The antibody covered a mostly helical surface of its target, a globin domain-containing protein from Gammaproteobacteria. On this surface, acidic and other polar side chains lay among hydrophobic ones such as leucine and phenylalanine. All structures here were computed, and every effect reflects how a structure prediction model rated the interface, not a measurement.

Target sequence: MGITRDSKMIDKALIENSFEQAAETLGDITPLVYEQFFAQFPEAEELFNIKGPQFNADLKNKMVSDALYTFMEYLDTPEEVEIVFKYTIPQHVDLNIPMKYFTGLLSAVAQVVCDTTPDQDKAATSASWSALLAKFDALVVKYSTE

Starting Fv: VH: QVQLQESGAELVRPGASVKLSCKASGYSIIYSSMNWVKQRPGQGLEWIGNIYPFEGYTNYNQKFKDKATLTVDKSSNTAYIQLSSPTSEDSAVYYCTRLTVIIQYWGQGTTLTVSA VL: DIQLTQSPALMSASPGEKVTMTCSASSSVNYIYWYQQKPRSSPKPWIYLTSLLKSGVPARFSGSGSGTSYSLTISSMEAEDAATYYCQQLYSTPFTFGGGTKLELK

Predicted starting complex, target first:
């Protein structure tokens, strides 16, 4: 147990401040998150073509909102997020939704938010987001059969 | 301050594999993509491909699929492009770029010359 | 693959003249990104998300468009604006560029 924990600490204030700065600069980030996500996974777009344009837009907004809420909840009560993942990840596996889309959407949110961070703060902010994403990836691995 | 620093100019023989590097400073490349762009003298810009280190994926322009291999060394915050079996058609400036919906960072470019 | 066609390939403008160049996509994209490139230099990001100017870009530049049709406009040409301009889409891989518009000072 001789490893330092400081190099893997998630700085809650940096995460929260980066969200606030992105919201002030960009307003609603949902369209940009999906632009980023579908550029990487264009085939995933058909997962959102279930019903009419309004329903699909509402679904996209809900999923980004849920991701943001889950990131924030992890900063305060990570054990609650783990409980949510314990049940939701197997449900996604049962629906044959590739886990790369799950983590890919989370990563797209982080990219949009971090890219908006001023250059002087970007090194520290991106390190905290990378640590947060690594925690979420570990949960996905833990609760998937793959 | 954010910077993409590319390796220096290269002169290689045809067929001799070459690996170009791009070191990022001022941010972590793990959570983002790194892209590579080719520009031949007097020509336009061609996107070669990108790599997403966190997700572990690469995407290649089909034209370059058998030519280029993209990798990342996370510990050194450095991206690489390896060009196999270079010919004179591969003589160009190679740029590493971060291309997202918000950010378009460009390295200074690396000139590769493949001798005839 | 989404093809981007820039028009015209070459144009000239006198100081003070309004300049407009276009970027046409073979299928709908949501945003276009513009770069300015001068000889022996890397491309400089110029306009992102179709209409937002990068820091340091003069206010005489503007971008507009939607769907498949996009444009870059200079309200009043200055000598320093002579360069080649490229458009790019980041909607789907391969992230293609247009062929460029070379703008020369008349």
């Amino acid at each position: 147990m001789g490893i330092t924990r400081d190099s893997k600490m998630i700085d809650k204030a940096l995460i929260e401040n980066s969200f606030e700065q992105a919201a002030e600069t960009l307003g609603d980030i949902t369209p940009l998150v999906y632009e980023q996500f579908f550029a990487q996974f264009p085939e995933a777009e058909e997962l959102f073509n279930i019903k009419g344009p309004q329903f699909n837009a509402d679904l996209k907004n809900k999923m980004v909102s849920d991701a943001l809420y889950t990131f924030m909840e992890y900063l305060d009560t990570p054990e609650e997020v783990e409980i949510v993942f314990k049940y939701t990840i197997p449900q996604h596996v049962d629906l044959n939704i590739p886990m790369k889309y799950f983590t890919g959407l989370l990563s797209a949110v982080a990219q949009v938010v971090c890219d908006t961070t001023p250059d002087q703060d970007k090194a520290a902010t991106s390190a905290s987001w990378s640590a947060l994403l690594a925690k979420f990836d570990a949960l996905v691995v833990k609760y998937s059969t793959e | 301050q954010v910077q993409l620093q590319e390796s220096g100019a290269e002169l290689v023989r045809p067929g001799a594999s070459v690996k170009l590097s791009c070191k990022a400073s001022g941010y972590s490349i793990i959570y983002s993509s790194m892209n590579w762009v080719k520009q031949r003298p007097g020509q336009g810009l061609e996107w070669i491909g990108n790599i997403y280190p966190f997700e572990g994926y690469t995407n290649y322009n089909q034209k370059f699929k058998d030519k280029a291999t993209l990798t990342v060394d996370k510990s050194s915050n450095t991206a690489y492009i390896q060009l196999s079996s270079p010919t004179s058609e591969d003589s160009a400036v190679y740029y590493c770029t971060r291309l997202t919906v918000i950010i378009q960072y460009w390295g200074q470019g690396t000139t590769l010359t493949v001798s005839a | 693959d989404i093809q981007l066609t820039q028009s015209p390939a070459l144009m000239s403008a006198s100081p003070g003249e309004k300049v407009t160049m276009t970027c046409s996509a073979s299928s709908s994209v949501n945003y276009i990104y513009w770069y300015q490139q001068k000889p022996r230099s890397s491309p400089k990001p110029w306009i992102y998300l179709t209409s937002l100017l990068k820091s340091g870009v003069p206010a005489r530049f503007s971008g507009s468009g939607s769907g498949t049709s996009y444009s870059l406009t200079i309200s009043s040409m200055e000598a320093e604006d002579a360069a080649t301009y490229y458009c790019q889409q980041l909607y789907s891989t391969p992230f293609t560029f247009g062929g460029g518009t070379k703008l020369e000072l008349k």

Residues are numbered sequentially along each chain, not by an antibody scheme, and binder residues are marked VH or VL. At the start, CDR-H3 gathered around target D115 and reached L26, E35 and Q36. CDR-H1 lay along the target helices bearing C114, S126 and L133, while CDR-H2 met target Q40, F41 and D137. VL covered target L32, E35 and A39. Each round made substitutions in the best design so far, the incumbent.

## Round 1: VH Y31I

VH Y31I, in CDR-H1, came out ahead in the prediction and became the incumbent. The tyrosine had rested against target Q111, C114 and L133. Isoleucine kept C114 and L133, added S126, W129 and S130, and hydrogen-bonded to Q111 through its backbone. Nearby, VH S28 gained contact with target S126 and a hydrogen bond to S130, which VH I30 also reached. The compact, branched side chain probably let the loop settle closer to the helices.

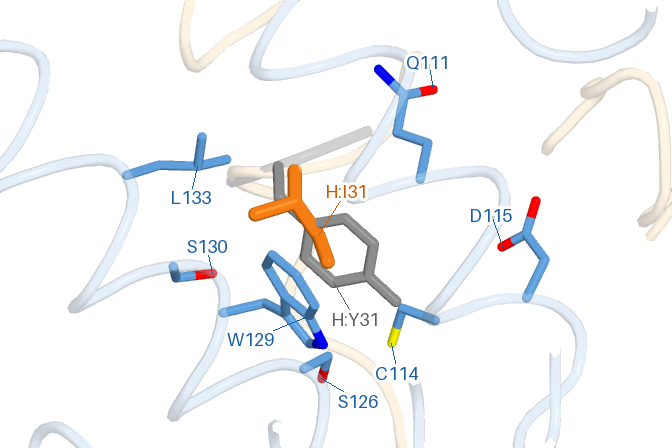
VH Y31I near target C114, W129 and L133, with the old side chain gray, the new one orange and target residues blue. Throughout, dashed lines are the polar contacts of just the one model drawn; the text goes by what most predictions agree on, which may be fewer bonds.

## Round 2: VH S28K

Predicted binding was far weaker with VH S28K, and the incumbent stayed. This CDR-H1 serine had sat against target S126, with a backbone hydrogen bond to it and another hydrogen bond to S130. The model could not place the variant reliably, so its contacts were unknown. A long, charged lysine plausibly did not fit where serine had approached so closely.

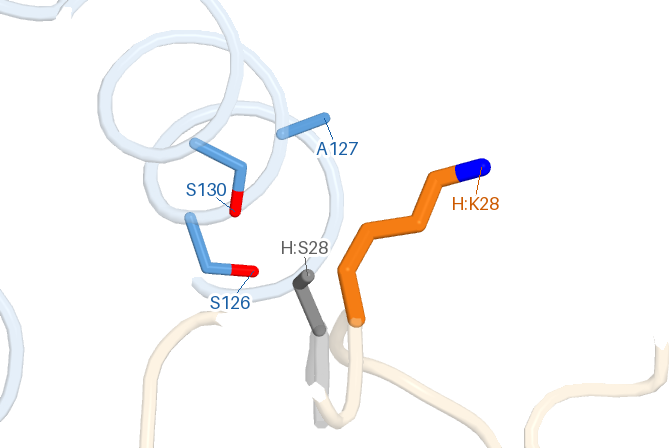
VH S28K laid onto the incumbent's pose, beside target S126, A127 and S130.

## Round 3: VH T100V

VH T100V, in CDR-H3, was predicted to impair binding severely and was discarded. Threonine had touched target D115 and hydrogen-bonded to it, whereas the variant had no dependable docked position. Valine has nearly the same shape but carries a methyl in place of the hydroxyl, which suggested that the carboxylate needed a hydrogen-bond donor here.

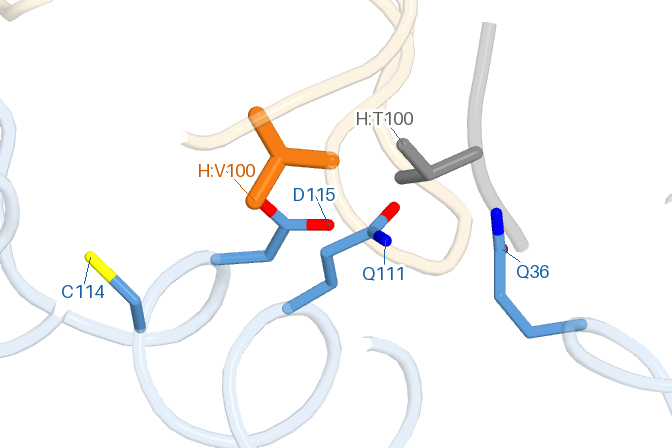
VH T100V overlaid on the incumbent's pose, with target Q36, Q111, C114 and D115.

## Round 4: VH Y57M

With VH Y57M in CDR-H2, the modelled interaction got stronger, and methionine was carried forward. It lay against target Q40 and F41, just as tyrosine had. Elsewhere, VH I30 lost target S130 and VH I31 lost its backbone hydrogen bond to target Q111. The contacts did not explain the gain, although a flexible side chain may have fitted more easily than a rigid ring.

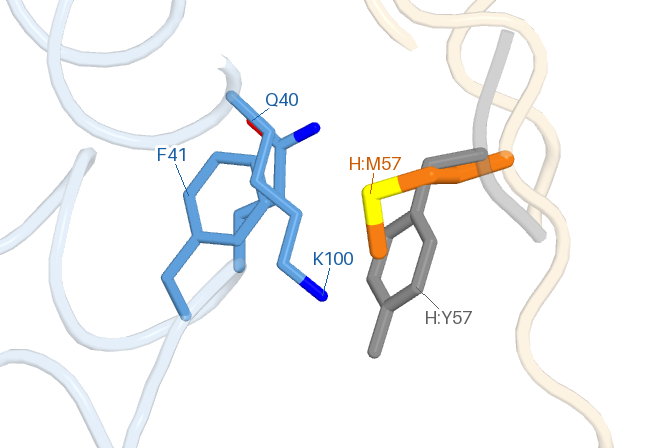
VH Y57M beside target Q40 and F41.

## Round 5: VH I102Y

The CDR-H3 substitution VH I102Y fell far behind in the prediction, so the incumbent retained isoleucine. That residue had contacted target L26 and D115, with the leucine a natural hydrophobic partner. The variant's placement was too uncertain to interpret. The larger ring may have been hard to accommodate in this particular design.

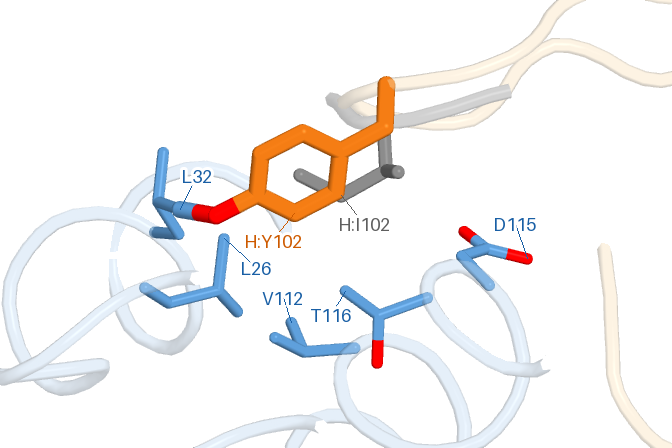
VH I102Y among target L26, L32, V112, D115 and T116.

## Round 6: VH I103F

By the model, VH I103F made the antibody much less likely to bind, and it was dropped. The isoleucine had leaned on target D115, alongside the salt bridge from VH R98. No trustworthy complex emerged with phenylalanine, whose ring may have crowded the CDR-H3 residues around that aspartate.

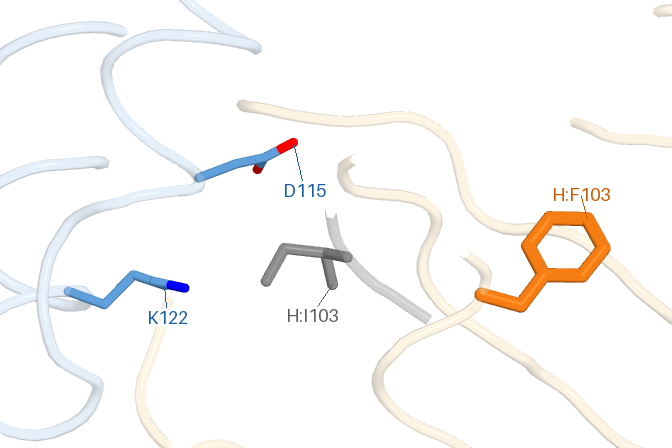
VH I103F superimposed on the incumbent's pose, near target D115 and K122.

## Round 7: VH M57N

VH M57N left predicted binding about the same, and methionine remained. Asparagine kept the contact with target Q40 and added a hydrogen bond to it, but gave up target F41, which VH E55 picked up. These changes may have balanced, and the position did not appear to require a hydrophobic side chain.

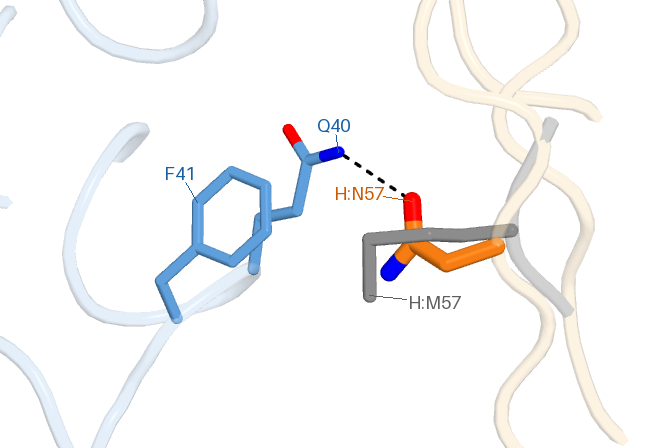
VH M57N next to target Q40 and F41.

## Round 8: VL Y31G

The modelled interaction became far weaker with VL Y31G, in CDR-L1, and the substitution was rejected. Tyrosine had covered target L32 and E35, while glycine made no persistent contact. VL N30 also lost its hydrogen bond to target E35. In CDR-H3, VH I102 exchanged target L26 for V112, and VH V101 gained target L32. Removing the ring probably cost both direct packing and support for neighbouring residues.

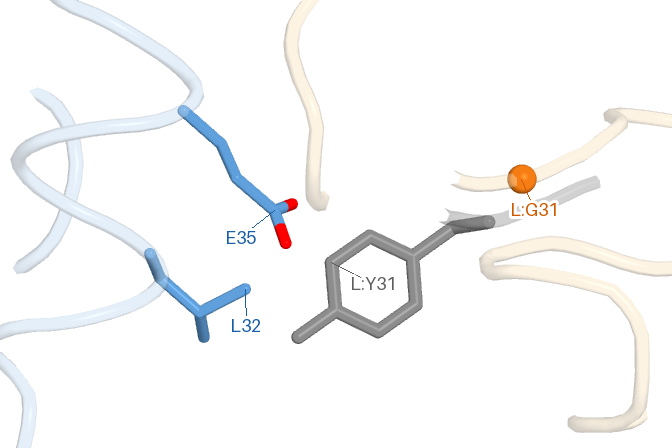
VL Y31G facing target L32 and E35.

## Round 9: VH T100S

VH T100S was predicted to improve binding and entered the incumbent. Serine preserved the hydrogen bond to target D115 without threonine's additional packing against it. Together with the valine result, this pointed to the hydroxyl as the useful group. Threonine's methyl seemed dispensable and may have been in the way.

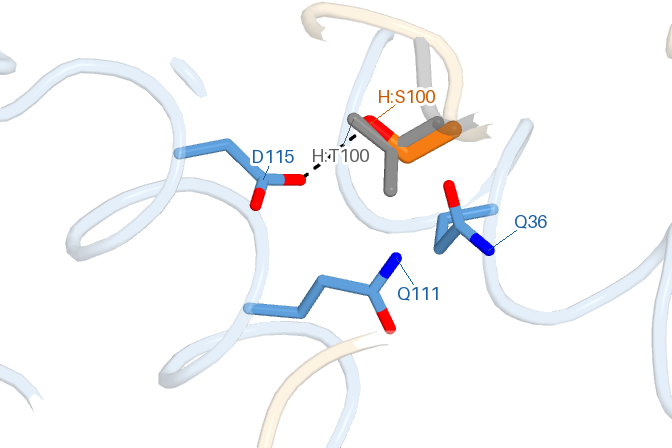
VH T100S with target Q36, Q111 and D115.

## Round 10: VH I102Y, VL I32M and VL Y91K

Combining VH I102Y, VL I32M and VL Y91K gave stronger predicted binding, and all three were kept. VH Y102 held isoleucine's contacts with target L26 and D115 and extended to T116. VL position 32, in CDR-L1, had no consistent target contact before or after. In CDR-L3, VL Y91 had only grazed target E35 and A39, and lysine brushed these and F38.

No single substitution could be credited. VH I102Y alone had fared very badly in round 5, so its effect apparently depended on context, whether the VL substitutions or the VH S100 acquired since.

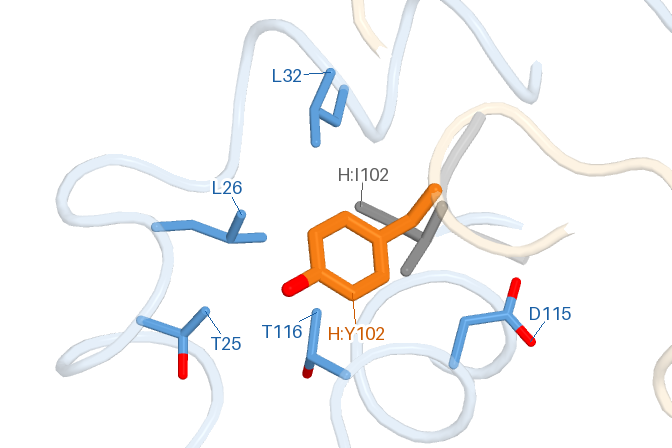
VH I102Y near target T25, L26, L32, D115 and T116.

## Round 11: VH I31Q

VH I31Q came out far behind the incumbent in the prediction and was set aside. Isoleucine had nestled against target C114, S126, W129, S130 and L133, but the model found no convincing arrangement with glutamine. A polar amide was probably a poor match for the cysteine, tryptophan and leucine of this patch.

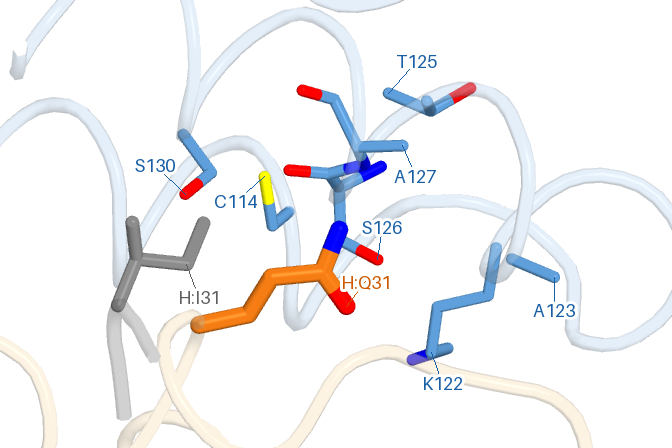
VH I31Q laid onto the incumbent's pose, near target C114, S126 and S130.

## Round 12: VH V101R

With VH V101R in CDR-H3, predicted binding weakened sharply, so valine stayed. It had contacted target L32, E35 and Q36, with a backbone hydrogen bond to Q36. Arginine still touched L32 and E35 and hydrogen-bonded to Q36, but no longer packed against that glutamine and formed no salt bridge with E35. VH F54 also lost target T103, and VL L49 lost target L32. The extra bulk may have shifted the wider interface.

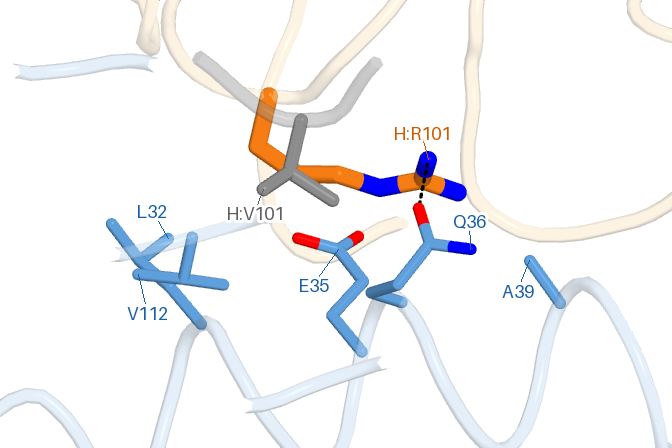
VH V101R among target L32, E35, Q36, A39 and V112.

## Round 13: VH Y27M

The prediction was essentially unchanged by VH Y27M, in CDR-H1, and the incumbent stood. Both side chains lay against target K122, although VH I31 lost target W129 in the variant. The aromatic ring seemed unnecessary for contact with the lysine.

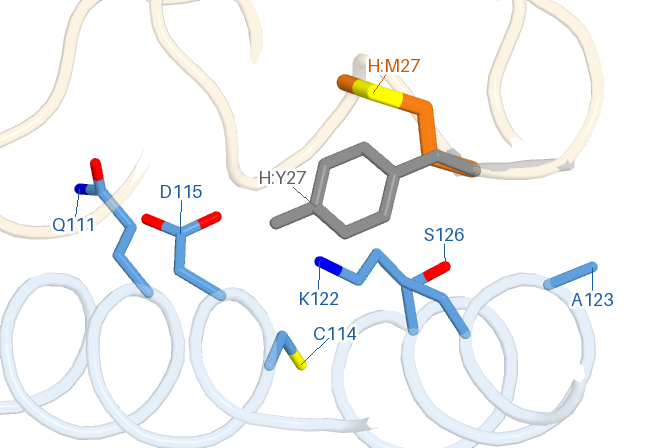
VH Y27M near target K122, A123 and S126.

## Round 14: VH V101K, VH Y102Q and VL L90D

Together, VH V101K, VH Y102Q and VL L90D made binding far less likely by the model, and none was adopted. VH V101 had met target L32, E35 and Q36, VH Y102 had met target L26, D115 and T116, and VL L90 had skimmed target A39. The variant could not be docked with confidence. Replacing largely hydrophobic side chains with polar or charged ones may have undone the packing, but their separate effects were unresolved.

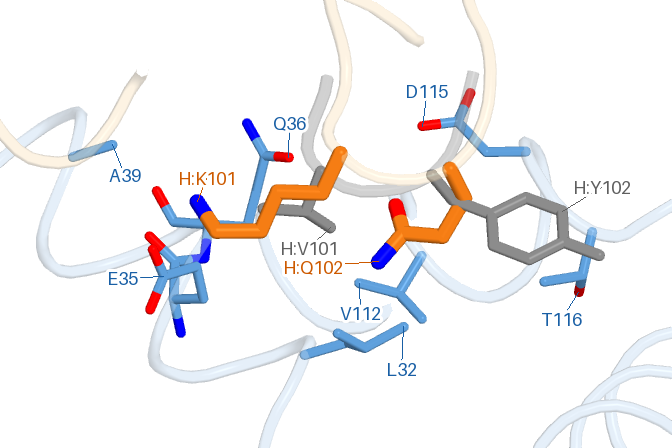
VH V101K and VH Y102Q overlaid on the incumbent's pose, near target L32, E35, Q36, D115 and T116.

## The resulting design

The best design overall came from round 10 and carried VH Y31I, Y57M, T100S and I102Y with VL I32M and Y91K. Its predicted binding was far stronger than that of the starting Fv, and its interface was modelled with confidence.

Final Fv: VH: QVQLQESGAELVRPGASVKLSCKASGYSIIISSMNWVKQRPGQGLEWIGNIYPFEGMTNYNQKFKDKATLTVDKSSNTAYIQLSSPTSEDSAVYYCTRLSVYIQYWGQGTTLTVSA VL: DIQLTQSPALMSASPGEKVTMTCSASSSVNYMYWYQQKPRSSPKPWIYLTSLLKSGVPARFSGSGSGTSYSLTISSMEAEDAATYYCQQLKSTPFTFGGGTKLELK

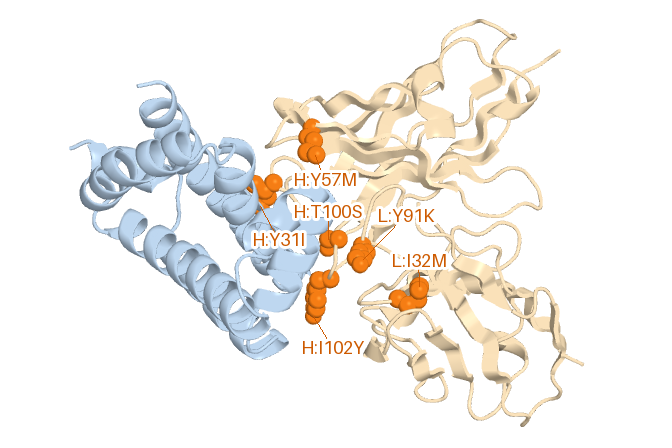
The whole final complex, with the target pale blue, the binder pale orange and side chains that differ from the start as orange spheres.

The predictions favored a CDR-H3 built around target D115, with a salt bridge from VH R98, a small hydroxyl side chain at VH 100 and isoleucine at VH 103. They also favored a compact hydrophobic residue at VH 31 against target C114, W129 and L133, and a small serine at VH 28 beside target S126. Over target L32 and E35, valine at VH 101 and tyrosine at VL 31 were preferred. VH 102 reached target L26 as isoleucine or tyrosine, though tyrosine was favored only alongside other changes.

There was more freedom at VH 57, where methionine and asparagine fared alike, and at VH 27, which accepted tyrosine or methionine. The changes to avoid, by the model, were long charged side chains at VH 28 or VH 101, a polar amide at VH 31, a bulky ring at VH 103, and loss of either the VH 100 hydroxyl or the VL 31 side chain.